# Replacements in a minibinder against a phage tail assembly protein

The target was a phage tail assembly protein from Alcaligenes.

Target sequence: MKDETIQKQTPVTTQPGQVELDTPIKRGADVITHVQLRKPKSGELRGLNLANLANLDVSSLIKLIPRISQPALVEQEVANLDPADLTALGVEVATFLAPKKLQQDFQ

Starting binder: SKEEERLRKLAAKLRRKAFEVVREKLGEEAAEEFDRKMAELAKDAETAEELKGAIMEMIIFAGRYFYRRKLLTPREFLEFLESLKQ

All complexes were modeled, so both the structures and the binding outcomes are predictions rather than measurements.

## Met56Gln + Phe61Ala + Pro74Asn

Met56Gln + Phe61Ala + Pro74Asn was predicted, relative to the starting binder, to be highly beneficial for binding. On helix 4, Pro74 had rested against target Asp22, Ala84 and Ala88. Asn74 kept those neighbors and added hydrogen bonds to target Asp22, Asp85 and the Glu20 backbone.

On helix 3, Gln56 exchanged packing against target Asn55 for a hydrogen bond to the Ala54 backbone. Ala61, Phe34 and Met38 now met target Phe106, perhaps because removing a ring made room. No replacement could be credited alone. This mutant became the template, the design on which further mutants were built.

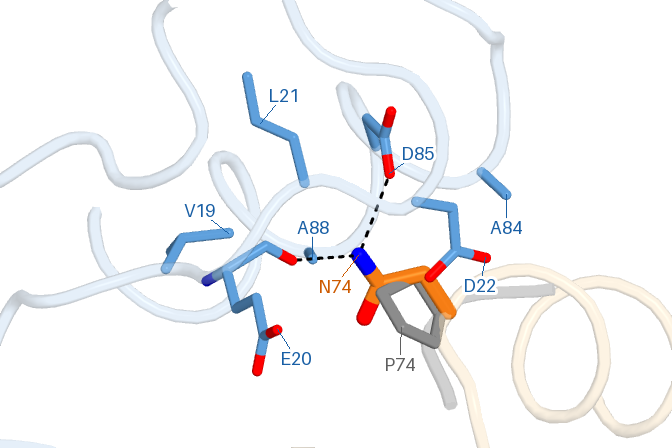
Pro74Asn, with the old side chain gray, the new one orange, and target residues including Glu20, Asp22 and Asp85 blue. In every panel, a dashed line is a polar contact in that particular model; a bond that most other predictions lack is treated as absent in the text.

## Arg64Asn + Arg69Trp + Asn74Lys + Leu78Tyr

Against the template, this mutant was weaker in predicted binding. Lys74 formed salt bridges with target Asp22 and Asp85, and Tyr78 kept leucine's contacts. However, Asn64 and Trp69 lost the arginines' hydrogen bonds to the target's C-terminal backbone, and binder Lys70 lost its salt bridge to target Glu20. These losses may have outweighed the new charge pairs.

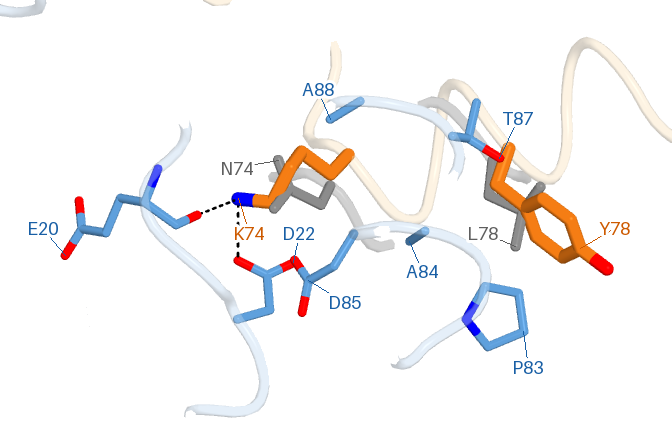
Asn74Lys + Leu78Tyr beside target Asp22, Pro83, Ala84 and Asp85.

## Arg68Lys

When Arg68Lys modified the binder, its predicted affinity fell. Arg68, late in helix 3, had lain against target Val12 and hydrogen-bonded through its backbone to Thr13. Lys68 engaged target Gln107 instead. The charge was conserved, suggesting that the hold on the target's N-terminal loop mattered.

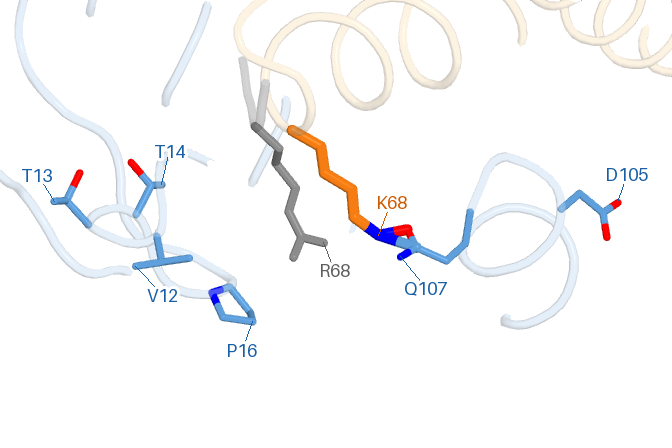
Arg68Lys with target Val12, Thr13 and Gln107.

## Glu33Asp

Given Glu33Asp, modeled binding stayed about level. Either acid at this helix 2 position only grazed target Gln107, so shortening it had little to disturb. The template kept Glu33.

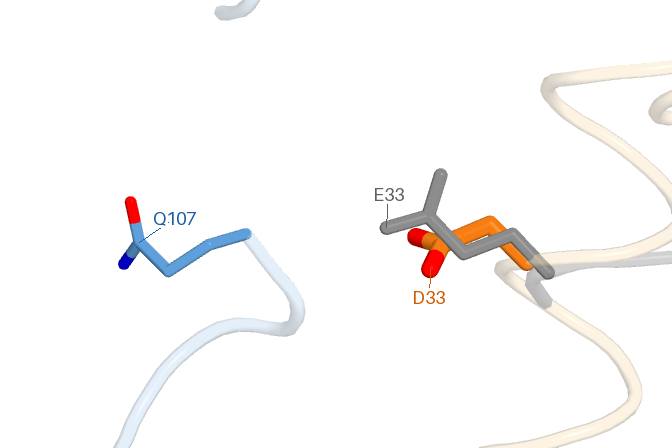
Glu33Asp near target Gln107.

## Ala30Glu

Compared with the template, the binder carrying Ala30Glu showed a gain in predicted affinity. Neither residue at this helix 2 position made lasting contact with the target. Elsewhere, Gln56 gained packing against target Ala54 and Asn55, and Ala61 against target Leu102, but the contacts did not reveal how glutamate helped. This mutant became the template.

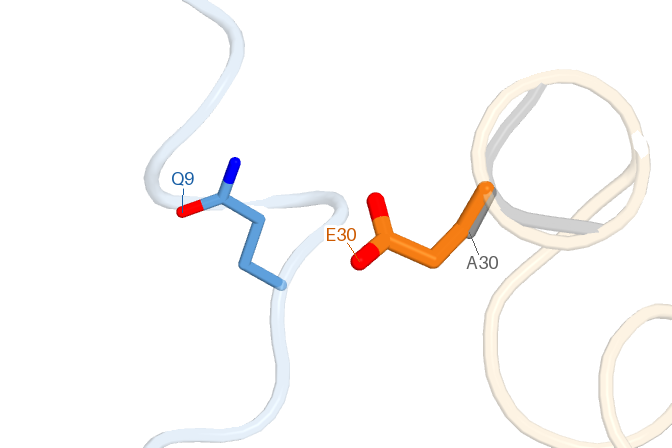
Ala30Glu near target Gln9, with the old binder laid onto the new pose.

## Ala12Ser + Glu57Leu + Tyr67Leu + Arg68Gly

These replacements gave a better predicted binder. Gly68 gave up arginine's contacts with target Val12, Thr13 and Pro16 and paired its backbone with that of Thr14. Binder Arg64 also gained hydrogen bonds to target Thr14, possibly using the vacated space.

Leu57 offered target Leu102 a hydrophobic partner in place of an acid. Leu67 stayed against target Ala88 without tyrosine's hydrogen bond or its reach to Val91, while Ser12, on helix 1, lay outside the interface. Their separate effects were unresolved, and all four entered the template.

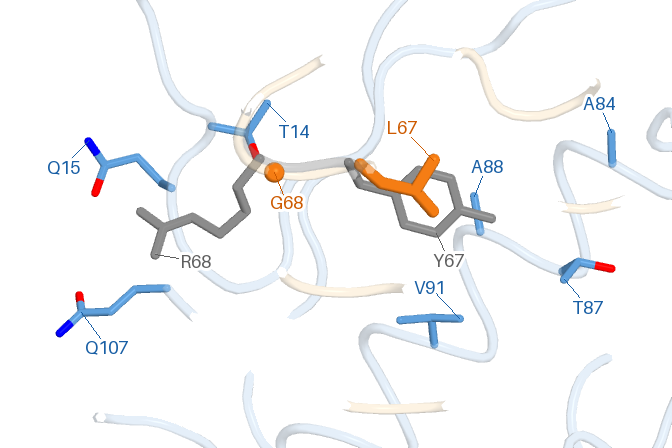
Tyr67Leu + Arg68Gly with target Thr14, Ala88 and Val91.

## Arg64Pro

Arg64Pro was predicted to be detrimental to binding relative to the template. Proline sat against target Val91, Glu92 and Thr95, but could not reproduce arginine's salt bridge to Glu92 or hydrogen bonds to Thr14. Lacking an amide hydrogen, it may also have strained helix 3.

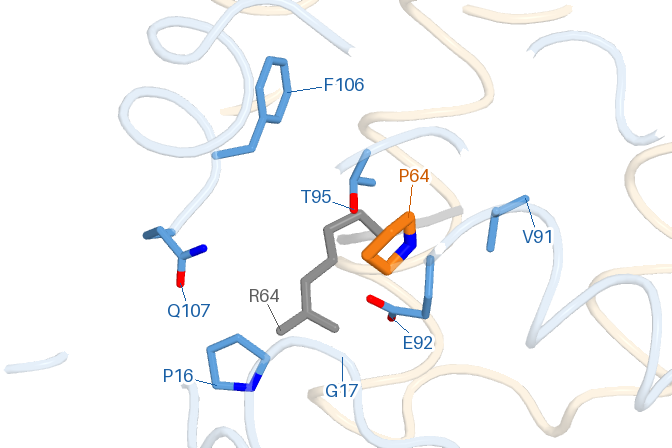
Arg64Pro facing target Val91, Glu92 and Thr95.

## Met38Asn

Met38Asn and the template were roughly equivalent in computed affinity. Met38, on helix 2, had leaned on target Phe106, which the shorter, polar asparagine hardly reached. Other binder residues around that ring may have sufficed. Met38 was retained.

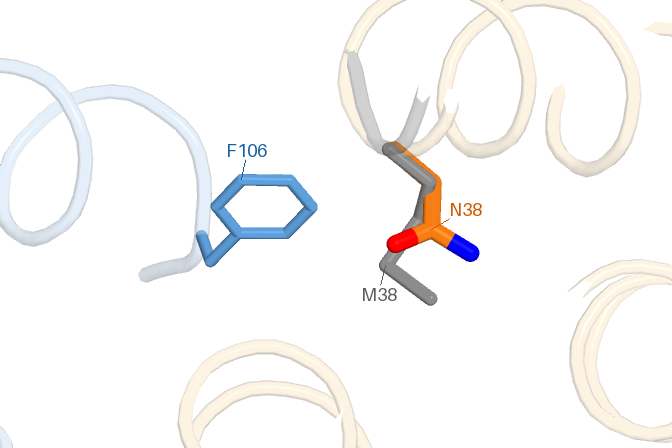
Met38Asn beside target Phe106.

## Asn74Gln + Arg75Lys + Leu78Lys

With these helix 4 replacements, predicted affinity fell sharply. Gln74 still hydrogen-bonded to target Asp85 but lost Glu20 and Asp22, and Lys75 lost the backbone hydrogen bond to target Asp22. Lys78 kept leucine's contacts while bringing a charge near the target's nonpolar Pro83 and Ala84. Release of the Glu20–Asp22 stretch was a plausible cause.

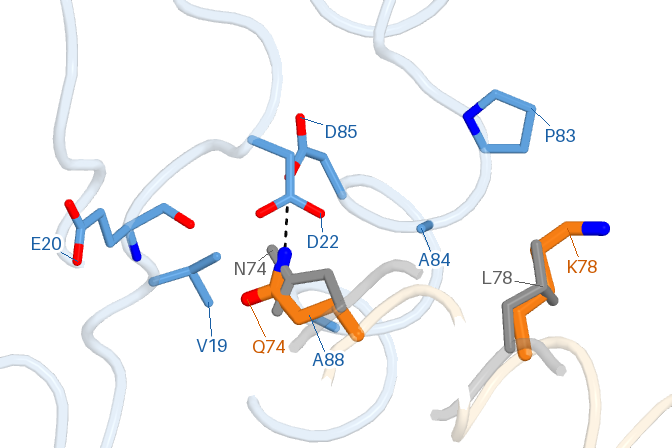
Asn74Gln + Leu78Lys with target Glu20, Asp22, Pro83 and Asp85.

## Leu41Lys + Leu57Val + Arg69Pro + Asn74Gln

Given these replacements, modeled binding dropped steeply. On helix 2, Lys41 traded hydrophobic contact with target Leu102 and Phe106 for a salt bridge to Asp105, although Val57 touched both nonpolar residues. Pro69 lost arginine's contacts with target Thr13 and Gln107, and Gln74 kept its hydrogen bonds but left target Asp22. Several of these changes could have shared the cost.

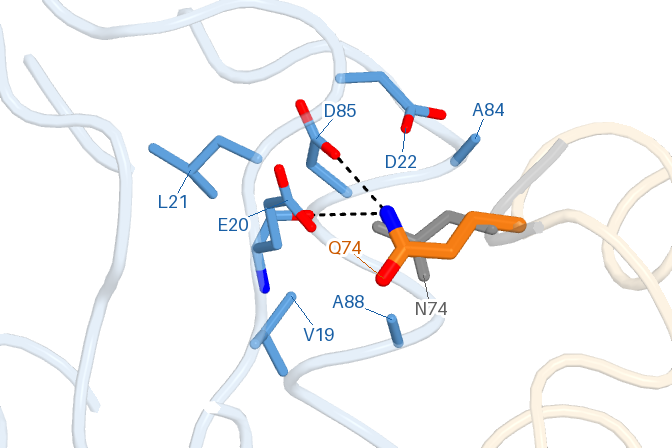
Asn74Gln among target Glu20, Asp22 and Asp85.

## Lys37Arg + Lys70Arg + Leu81Glu

In comparison to the template, this mutant showed essentially no change in predicted affinity. The arginines did what the lysines had done: Arg37 contacted target Asp105 and Phe106, and Arg70, in a loop, paired with target Glu20. Position 81 stayed marginal to the interface. None was carried forward.

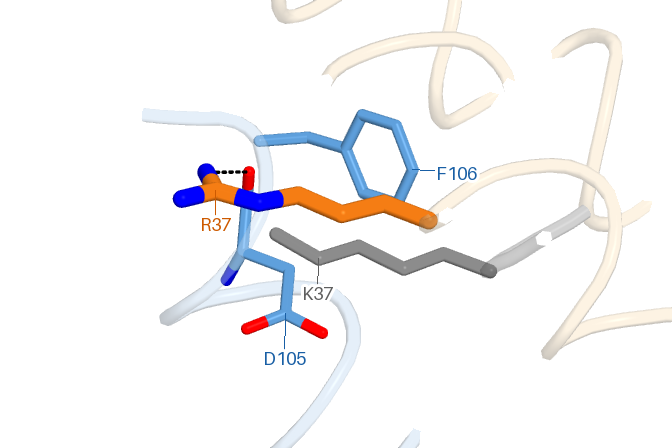
Lys37Arg beside target Asp105 and Phe106.

## Leu51Ile + Gln56Lys + Leu57Tyr + Arg75Lys

This combination brought no appreciable change in predicted binding. Lys56 hydrogen-bonded to target Asn55 instead of Ala54, and Tyr57 covered target Leu102 while reaching Pro99. Lys75 preserved the bond to target Asp22, which used the binder's backbone, and position 51 remained out of contact. The template was unchanged.

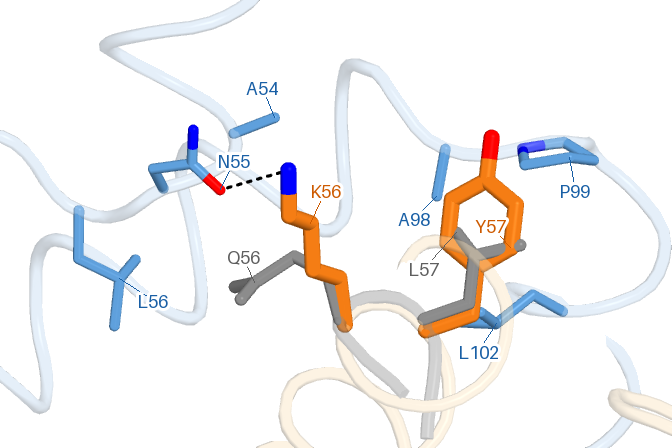
Gln56Lys + Leu57Tyr with target Ala54, Asn55, Pro99 and Leu102.

## Gln56Arg + Leu57Asp + Gly68Arg + Asn74Ala

Relative to the template, these replacements were expected to harm binding. Ala74 lost asparagine's hydrogen bonds and touched only target Ala84. Arg56 lost the bond to target Ala54, and Asp57 put a charge against target Leu102. Arg68 recovered its earlier loop contacts, but Arg64 let go of target Thr14, consistent with the two arginines competing for space.

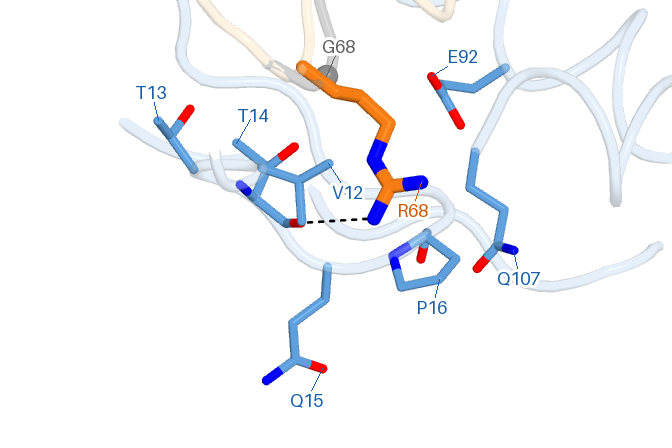
Gly68Arg along target Val12, Thr13, Thr14 and Pro16.

## Ala61Tyr + Lys70Ser + Asn74Phe

Set against the template, this mutant was far weaker in predicted binding. It could not be placed reliably on the target, so its contacts were unknown. Chemically, Phe74 lacked asparagine's hydrogen-bonding amide, Ser70 could not form a salt bridge with target Glu20, and Tyr61 may have crowded target Leu102 and Phe106.

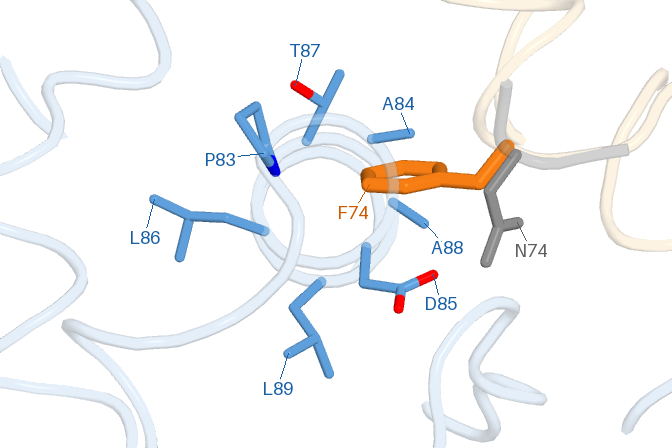
Asn74Phe near target Ala84, Asp85 and Ala88, with the mutant laid onto the template's pose.

## Gln56Glu

When the binder was modified by Gln56Glu, its computed affinity held about steady. Glu56 hydrogen-bonded to target Asn55 in place of the Ala54 backbone, as lysine had, suggesting that charge mattered little here. Gln56 stayed in the template.

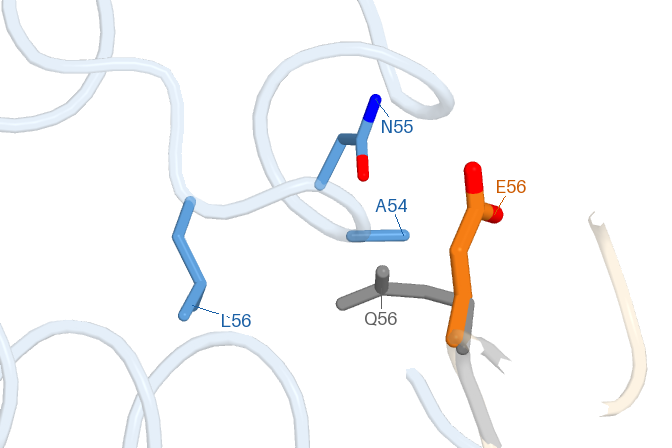
Gln56Glu beside target Ala54, Asn55 and Leu56.

## Tyr65Val + Arg69Thr + Asn74Arg

With these replacements, predicted binding dropped greatly. Val65 still met target Phe106, but Thr69 lost arginine's hold on target Thr13 and Gln107. Arg74 formed salt bridges with target Asp22 and Asp85. As with Lys74, matching the charge of this acidic patch did not rescue a mutant that had also lost Arg69.

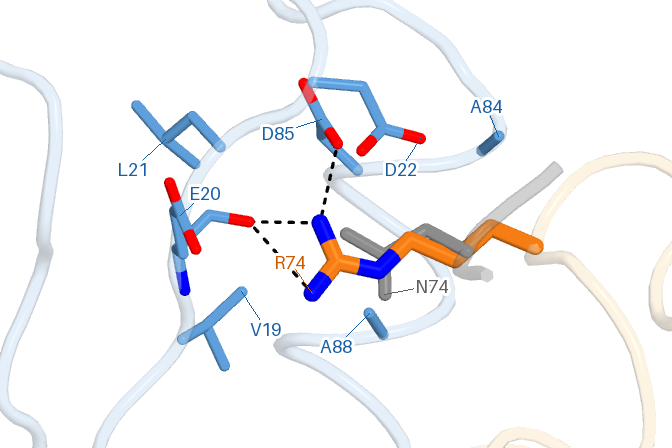
Asn74Arg among target Glu20, Asp22 and Asp85.

## What the predictions favor

The best design carried Ala12Ser + Ala30Glu + Met56Gln + Glu57Leu + Phe61Ala + Tyr67Leu + Arg68Gly + Pro74Asn. It was predicted to bind far better than the starting binder, through a confidently modeled interface.

Final binder: SKEEERLRKLASKLRRKAFEVVREKLGEEEAEEFDRKMAELAKDAETAEELKGAIQLMIIAAGRYFLGRKLLTNREFLEFLESLKQ

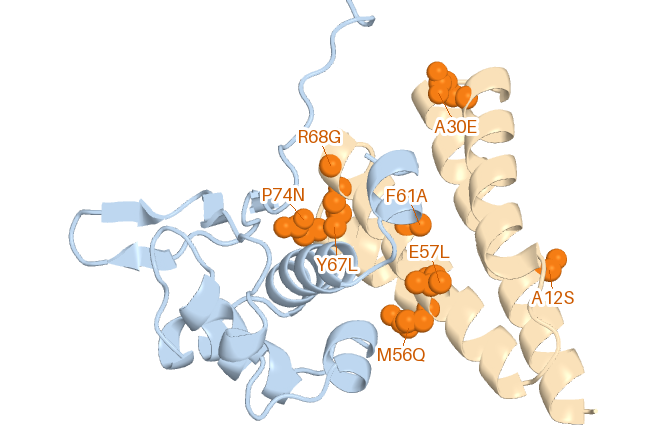
The final complex, with the target pale blue, the binder pale orange, and side chains that differ from the start as orange spheres.

On helix 4, the predictions favored a compact amide, Asn74, bridging the target's Glu20 backbone and Asp85. Every mutant that replaced it fared worse, though always alongside other replacements. Nearby, a basic residue at binder position 70 paired with target Glu20, while hydrophobic Phe77 and Leu78 covered the target helix from Pro83 to Val91.

On helix 3, the favored arrangement combined Arg64, reaching target Glu92 and Thr14, with Gly68 and Arg69 against the target's N-terminal loop. Around target Leu102 and Phe106, it placed a small Ala61 among the largely nonpolar Phe34, Leu41, Leu57 and Tyr65. Glu30 helped for reasons unexplained, and binder positions 33, 38 and 56 tolerated the single replacements tried.

The predictions argued directly against Pro64 and against exchanging Arg68 for lysine. With less certainty, because the evidence came from combined replacements, they disfavored removing Asn74 or Arg69 and putting charges at binder positions 41, 57 and 78, which faced nonpolar parts of the target.